Researcher: The target is ImuA, a translesion DNA synthesis-associated protein from a Betaproteobacteria bacterium.

Target sequence: MKTALAELLHHPLVWRGDQLAASLDTISTGFADLDSELPGGGWPKGALTELLRDGEGIGEMRLLLPALERLAQADEWIFLVAPPHLPYPPAFAAAGIDPEKMIVVGAAEEKHRWWAAEQVLRANSAGALLFWPQLVNDQRLRRLQLAAQEGATPGFVFANTARAGQPSPSPLRIRLDVTGRQLRIDIFKRRGGMMAKPLLLDVAVVSSHAENGRVTRASGSARTQLERIPAKRPPSFHRQYPVGTSRKIWNRALARADEVARVPGPDPREGSSSRPSNARAL

Starting minibinder: MKLTKEEMIQISRDGVKEMQASSDSDSAESRQRRLFYRLLLIFIYIAQGMSPSEAEKFLAKFEKLLKQ

Computed backbone of the complex, before any changes:
């Protein structure tokens, strides 16, 4: 049975460049050339995007920064599950992202990392999920994609390019590579069809061993430094421990859970202070 | 480092109160706060030796008791 072209073009999962920009729920990437290659004009919401690369720190975070900035400015939280490096707050602040909108879940066991990623997506309460699993297979991805489909949270899964040949339920799969100073973007799976040729984006990276520790070019063994957040009081509703509880008990409870729920860092004091008090509650 | 039963109850009660602190359950801030404290409590329970399923059931008891 043939489906009429008109029916196909109105189907929410059928992509056609001149029609689908308005019919899919997406968030712009902030790069016009990339948006024009994506069904709906941006990163798909309620779906997984796989970002495949052969190493860390090749600029993959800079690719996401414009979208993350818009989410943070809309008071959305960004959940990072099992990031390979702790966030470096000045790099994200320089990109316009309030560090207090970034929640890191470190979970020691891989099964708990996948569980956390699923909960973030299923809750449909976060602006974005960024997930760095160590063990990726089709079954786990299917479960995660189902969780994403229950809501509107965009999910980004970072994995090795070796996975490109493996089956995946993710509707968007992108291979990332560095060519000179540019990030090479090869969309090898997307809804509605194949990409004609890879894109080259200039996501310039400044290498620095200075105090800022910014993301550096991958020409060598430069490592990606995720933003670390200086001691700053979180917004009134997402502080590390509840109001009116014993700090001593919560500090004991968080001694192990800090690796799974929040970035370890300076004392979560109310404001700036010339001296940290109890900064190392562990 | 294990928490005592009393400490577990106190942590649970305090965290659930934060999950339920806003009468506007539809606001983005309220939903994000609930997600944050839910994850925080579940991972505390996991660190105390529970499976994720056991932790979710344990949390659900406190949510039911403190609802309203």
């Amino acid at each position: 049975m043939k489906t009429a072209l008109a029916e196909l073009l109105h189907h929410p999962l059928v992509w056609r460049g001149d029609q689908l920009a308005a019919s899919l729920d997406t968030i712009s990437t902030g790069f016009a050339d990339l948006d024009s290659e994506l069904p709906g004009g941006g990163w798909p919401k309620g779906a997984l995007t796989e970002l495949l690369r052969d190493g860390e720190g090749i600029g993959e975070m800079r690719l996401l920064l414009p979208a993350l900035e818009r989410l943070a400015q809309a008071d959305e939280w960004i959940f990072l599950v099992a990031p390979p490096h702790l966030p470096y707050p000045p790099a994200f602040a320089a990109a316009g992202i309030d560090p207090e909108k970034m929640i890191v879940v470190g979970a020691a066991e891989e099964k708990h990392r996948w569980w956390a990623a699923e909960q973030v997506l299923r809750a449909n309460s976060a602006g974005a999920l960024l997930f760095w699993p160590q063990l990726v297979n089709d079954q786990r991805l299917r479960r995660l994609q189902l969780a994403a489909q229950e809501g509107a949270t965009p999910g980004f899964v970072f994995a090795n390019t070796a996975r490109a040949g493996q089956p995946s339920p993710s509707p968007l799969r992108i291979r990332l590579d560095v060519t000179g100073r540019q990030l090479r973007i090869d969309i090898f799976k997307r809804r509605g069809g194949m990409m004609a040729k890879p894109l080259l984006l200039d996501v310039a990276v400044v290498s620095s061993h200075a105090e800022n520790g910014r993301v550096t070019r991958a020409s060598g063994s430069a490592r990606t430094q995720l933003e670390r957040i200086p001691a700053k009081r979180p917004p009134s509703f997402h502080r590390q421990y509840p109001v009116g509880t014993s700090r001593k008990i919560w500090n004991r409870a968080l001694a192990r859970a800090d690796e799974v729920a929040r970035v370890p860092g300076p004392d979560p004091r109310e404001g700036s202070s010339s001296r940290p008090s109890n900064a190392r509650a562990l | 480092m294990k928490l005592t039963k009393e400490e577990m109850i106190q942590i649970s009660r305090d965290g659930v109160k934060e999950m339920q602190a806003s009468s506007d359950s539809d606001s983005a801030e309220s939903r994000q706060r609930r997600l944050f404290y839910r994850l925080l409590l579940i991972f505390i329970y996991i660190a105390q030796g529970m499976s994720p399923s056991e932790a979710e059931k344990f949390l659900a008891k406190f949510e039911k008791l403190l609802k309203q």

Every structure and binding effect here is computed rather than measured.

The binder's Ile46, in helix 2, rests against the target's His112. Which way does predicted binding move with Ile46→Val?

Modeller: Downward. The design has no reliable pose, so its contacts are unknown. Valine is a carbon smaller and may reach His112 less well in this setting.

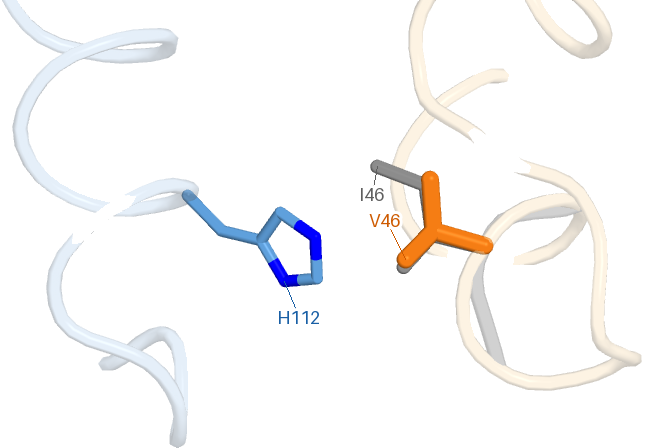
Ile46→Val overlaid on the earlier pose near His112, with the old side chain gray, the new one orange and target residues blue. Here and below, any dashes link polar atoms that lie close in one sampled model; the discussion ignores those that don't recur across predictions.

Researcher: Glu56, in the binder's helix 3, touches and hydrogen-bonds to the target's Trp115. Does Glu56→Arg strengthen predicted binding?

Modeller: No, it gets far weaker, and the pose is uncertain. Arginine probably cannot replace glutamate as an acceptor for the tryptophan's ring NH.

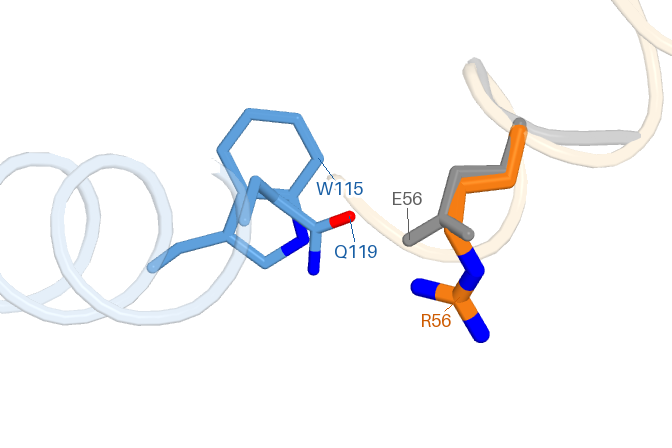
Glu56→Arg overlaid on the earlier pose near the target's Trp115 and Gln119.

Researcher: Phe43, in helix 2, sits among the target's Val105, Ala107, His112, Trp115 and Ala116. How does Phe43→Lys fare against the current lead?

Modeller: It is predicted to fare worse, with no dependable placement. A charge likely suits this largely nonpolar pocket poorly.

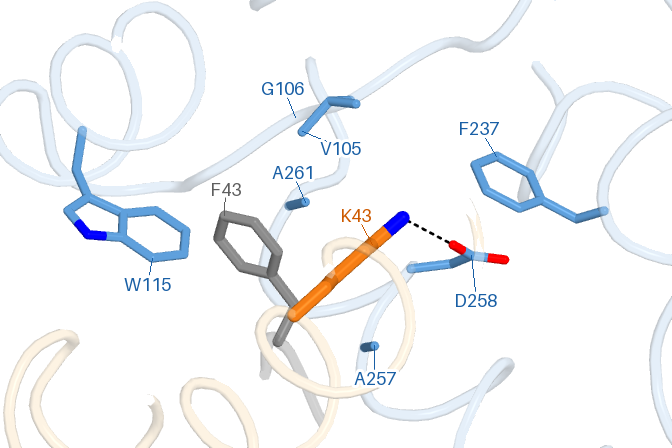
Phe43→Lys with the target's Val105, Trp115 and Asp258.

Researcher: The binder's Tyr37 leans on the target's Pro242, and Glu56 bonds to Trp115. Where does Tyr37→Arg + Glu56→Arg take binding?

Modeller: Far downward in the prediction, with the pose unresolved. Glu56→Arg does that alone, so this says little about position 37.

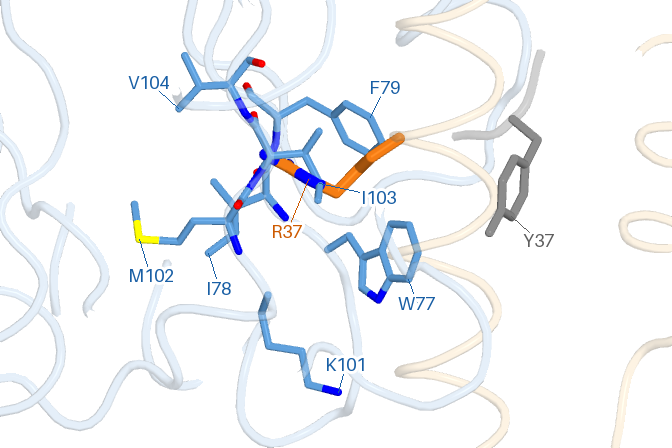
Tyr37→Arg overlaid on the earlier pose, with the target's Trp77, Phe79 and Ile103.

Researcher: Leu3, in the binder's opening loop, lies against the target's Arg252 and Ala253. Does Leu3→Arg help?

Modeller: No, predicted binding weakens, and no clear pose emerges. The new positive charge may repel Arg252.

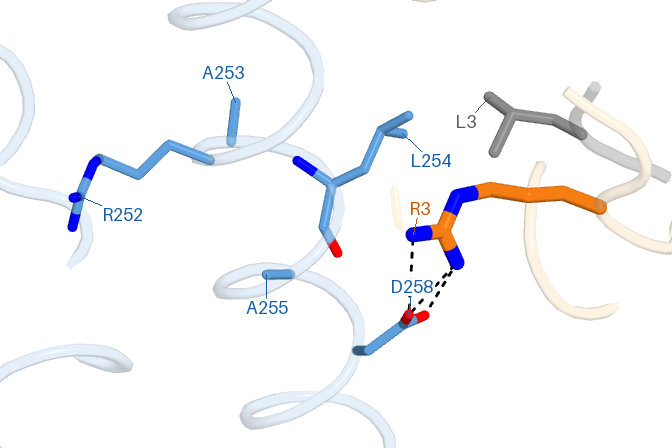
Leu3→Arg with the target's Arg252 and Ala253.

Researcher: In helix 2, Arg33 grazes the target's Trp77, while Leu39 meets its Phe79, Trp115 and Gln119. How does Arg33→Ile + Leu39→Met compare?

Modeller: It is predicted to do worse. With an uncertain pose and simultaneous changes, neither can be singled out.

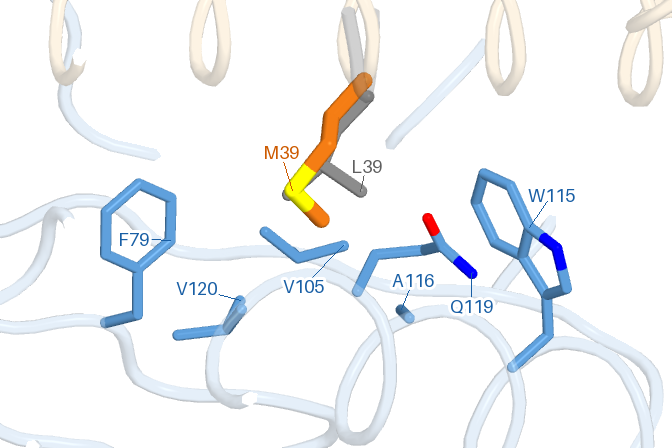
Leu39→Met with the target's Phe79, Trp115 and Gln119.

Researcher: Glu7, in helix 1, touches the target's Ile249 and forms a salt bridge with its Arg252; Phe43 occupies the Val105 pocket. Which direction does Glu7→Arg + Phe43→Tyr go?

Modeller: Predicted binding falls, without a trustworthy pose. Facing Arg252 with a like charge could hurt, as could burying a hydroxyl.

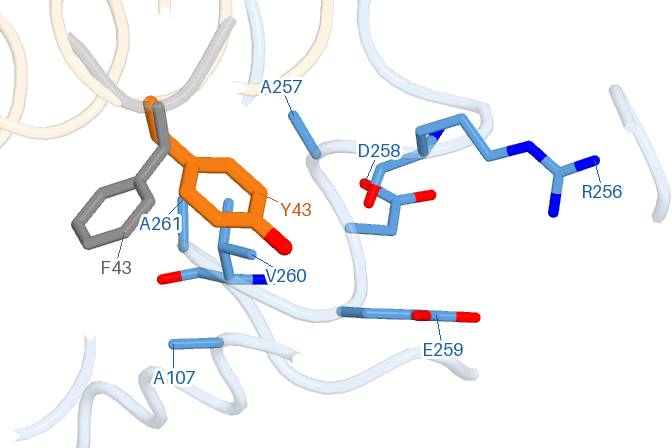
Phe43→Tyr overlaid on the earlier pose near the target's Ala107, Asp258 and Val260.

Researcher: Ile42, in helix 2, contacts the target's Trp115. Does Ile42→Leu strengthen binding?

Modeller: Yes, in the prediction, and this becomes the current lead. Leu42 still meets Trp115, which gains the binder's Ile46 as a partner and loses Leu39. Leucine branches farther from the backbone and favors helices, perhaps letting this stretch settle better against the ring.

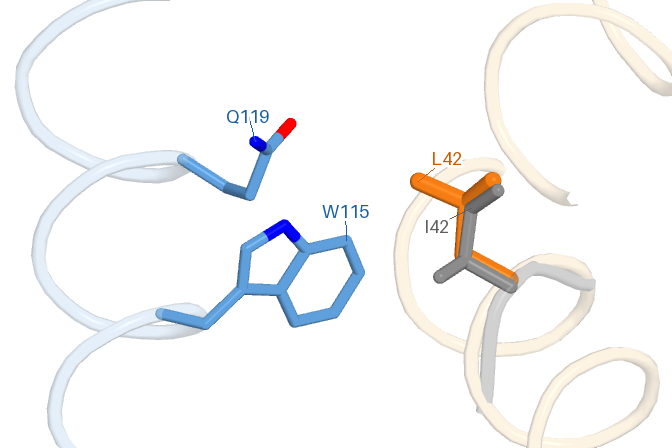
Ile42→Leu with the target's Trp115 and Gln119.

Researcher: The binder's Glu18, in helix 1, now lacks a steady partner, while Glu56 still bonds to the target's Trp115. How does Glu18→Arg + Glu56→Ile fare?

Modeller: Far worse by prediction, with no reliable pose. Isoleucine cannot make that hydrogen bond, a plausible cause, though Arg18 may contribute.

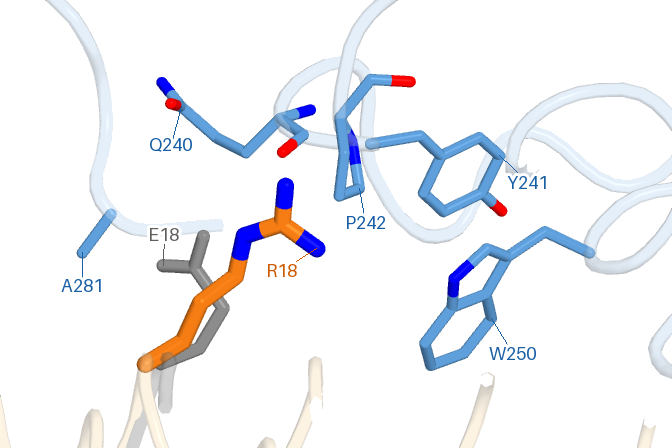
Glu18→Arg overlaid on the earlier pose near the target's Tyr241, Pro242 and Trp250.

Researcher: The binder's Glu7 pairs with the target's Arg252, and Ile46 now rests on Trp115. Where does binding go with Glu7→Arg + Ile46→Lys?

Modeller: Sharply downward in the model, and placement is uncertain. The salt bridge is no longer possible and a positive charge replaces a nonpolar contact; their shares cannot be separated.

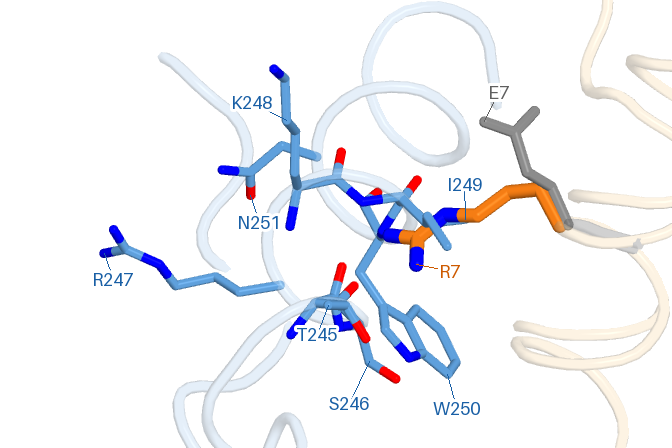
Glu7→Arg overlaid on the earlier pose near the target's Ser246, Ile249 and Trp250.

Researcher: In helix 2, Leu40 touches the target's Trp250, and Ile46 its Trp115. Does Leu40→Lys + Ile46→Val improve binding?

Modeller: Yes, predicted binding strengthens, and both changes enter the current lead. Lys40 lies against the target's Leu254, and Val46 meets His112 and Trp115. The binder's Leu42 also reaches Gln119, and Glu18 bonds to the Val243 backbone. Valine alone hurt earlier, so lysine may be responsible, but Leu42 has also arrived since then.

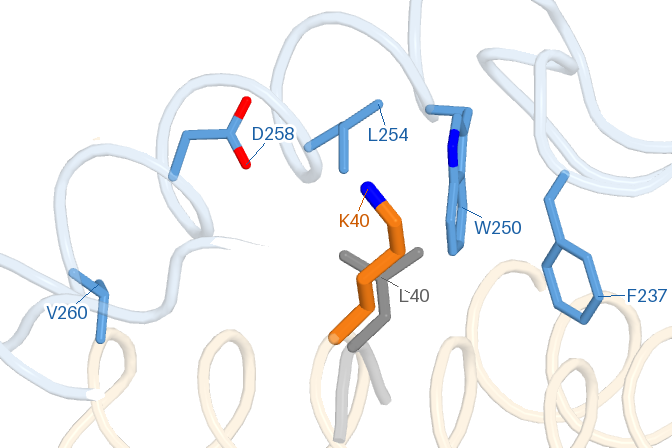
Leu40→Lys with the target's Trp250, Leu254 and Val260.

Researcher: Val46 now sits against the target's His112 and Trp115. How does Val46→Glu compare with the current lead?

Modeller: About equally in the prediction, so valine stays. Glutamate keeps those contacts and hydrogen-bonds to His112, but nearness to the target's negative Asp258 may cancel the gain. Elsewhere, the binder's Gln32 loses its backbone bonds to the target, while Arg31 gains a salt bridge with Glu76.

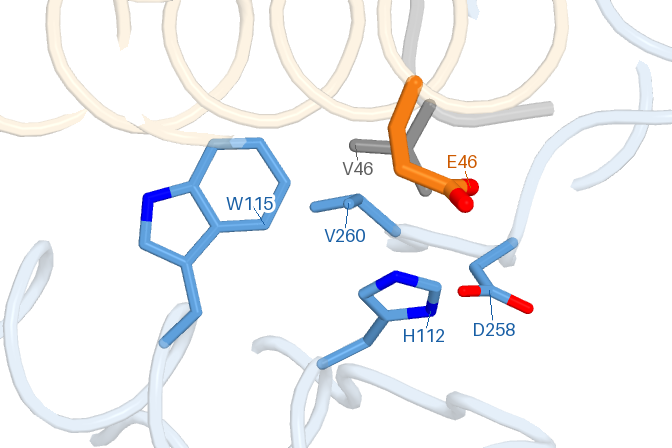
Val46→Glu with the target's His112, Trp115 and Asp258.

Researcher: Gln48, in helix 2, only brushes the target's Arg256. Which way does Gln48→Arg move binding?

Modeller: Downward, as modelled. Arg48 skims the target's Arg252 and Ala253, and the binder's Glu7 loses touch with Ile249. Such slight contacts explain little, though this arginine-rich patch may disfavor more positive charge.

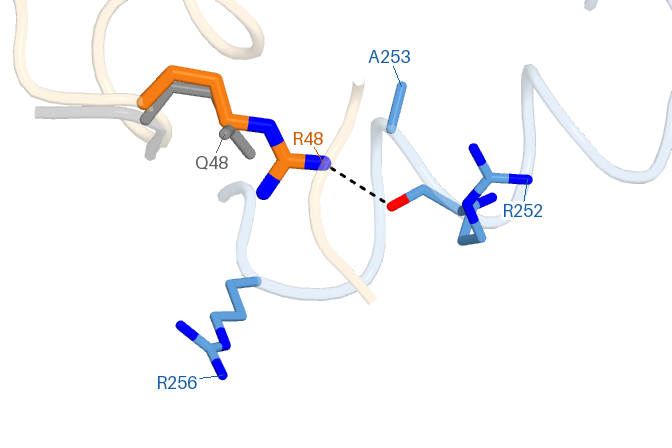
Gln48→Arg with the target's Arg252, Ala253 and Arg256.

Researcher: The binder's Glu56 now hydrogen-bonds to the target's Trp115 and Gln119. Does Glu56→Ile alone strengthen binding?

Modeller: No, predicted binding gets far weaker. Isoleucine still touches Trp115, but the hydrogen bonds vanish. Together with the arginine result, this suggests the position needs an acceptor, not just bulk.

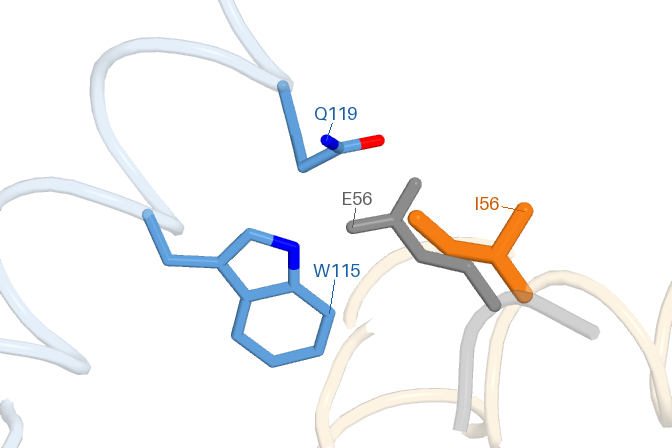
Glu56→Ile with the target's Trp115 and Gln119.

Researcher: Gln32, in helix 2, touches the target's Glu76 and Trp77 and bonds to the backbone of Asp75 and Trp77. How does Gln32→Val fare?

Modeller: Better in the prediction, making it the current lead. Valine nestles among the target's Trp77, Phe79 and Phe237. The binder's Ala28 gains Trp77 and Glu29 gains Ser236 and Phe237, although Phe36 leaves Trp77 and Leu39 leaves Phe79. A compact nonpolar group among these rings apparently outweighs the lost hydrogen bonds.

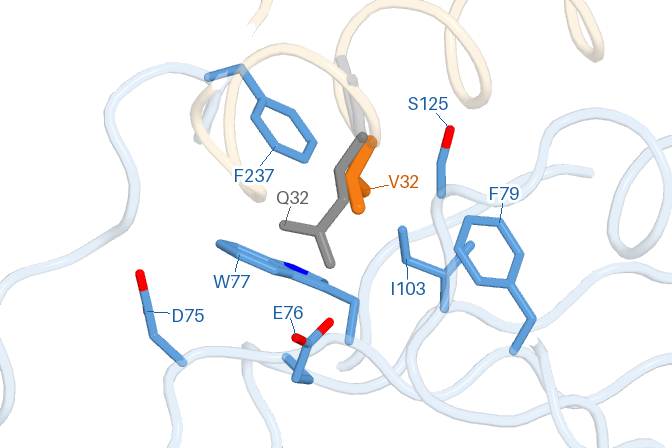
Gln32→Val with the target's Trp77, Phe79 and Phe237.

Researcher: The binder's Phe36 lies among the target's Ile103, Phe237, Gln240, Val260, Ala261 and Arg262. Where does Phe36→Tyr take binding?

Modeller: Nowhere much; the prediction stays about flat, and phenylalanine remains. Tyrosine keeps most partners but loses Gln240 and Arg262. The ring probably does the work, since the hydroxyl finds no bond to the target.

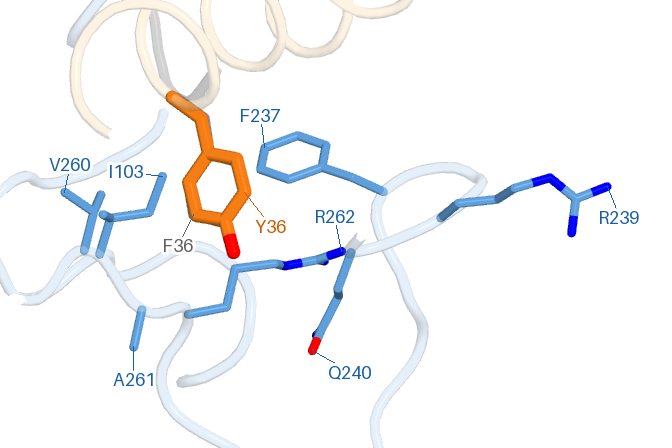
Phe36→Tyr with the target's Ile103, Phe237, Val260 and Ala261.

Researcher: Pro52, in helix 3, rests on the target's Trp115. Does Pro52→Glu strengthen binding?

Modeller: No, predicted binding stays about the same, so proline is kept. Glutamate retains Trp115, reaches the target's Lys111 and His112, and hydrogen-bonds to the latter. That bond may only repay the cost of shedding water and fixing a flexible side chain.

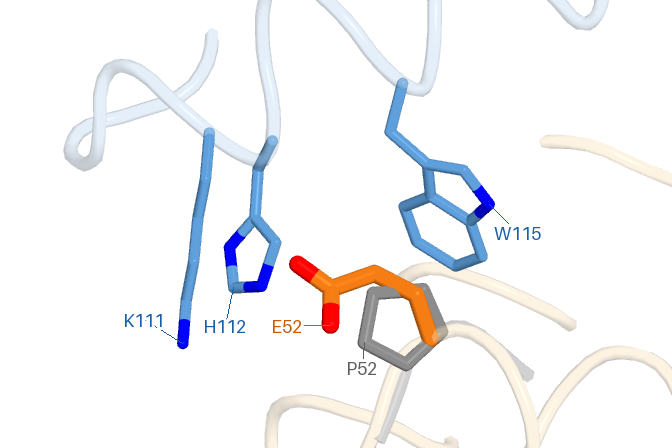
Pro52→Glu with the target's Lys111, His112 and Trp115.

Researcher: Which design is best overall?

Modeller: The one carrying Gln32→Val + Leu40→Lys + Ile42→Leu + Ile46→Val. It is predicted to bind far better than the start, with a confidently modelled interface.

Final sequence: MKLTKEEMIQISRDGVKEMQASSDSDSAESRVRRLFYRLKLLFIYVAQGMSPSEAEKFLAKFEKLLKQ

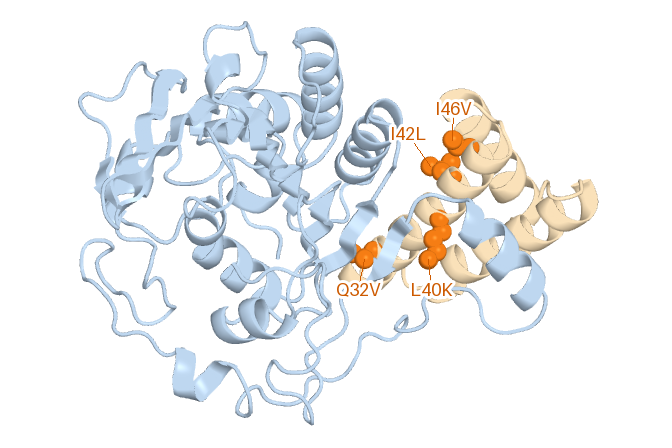
The final complex, with the target pale blue, the binder pale orange and side chains differing from the start as orange spheres.

Researcher: What does this target want from a binder?

Modeller: The predictions favor a largely nonpolar face on helix 2: compact Val32 among the target's Trp77, Phe79 and Phe237, an aromatic ring at 36 by Ile103, Phe43 by Val105 and Ala116, and Leu42 against Trp115. Binder position 46 takes valine or glutamate in the later background, and 52 takes proline or glutamate.

Polar groups are favored where they have partners, above all an acceptor at binder position 56 for the target's Trp115 and Gln119. In the final model, the binder's Glu7 pairs with Arg252 and Lys40 bonds to the backbone of Gln240 and Val260, though neither is tested alone.

The predictions argue against losing Glu56, putting lysine at 43, or placing arginine at 3 or 48, near the target's Arg252. Extra hydrogen bonds to its His112 bring no clear predicted gain.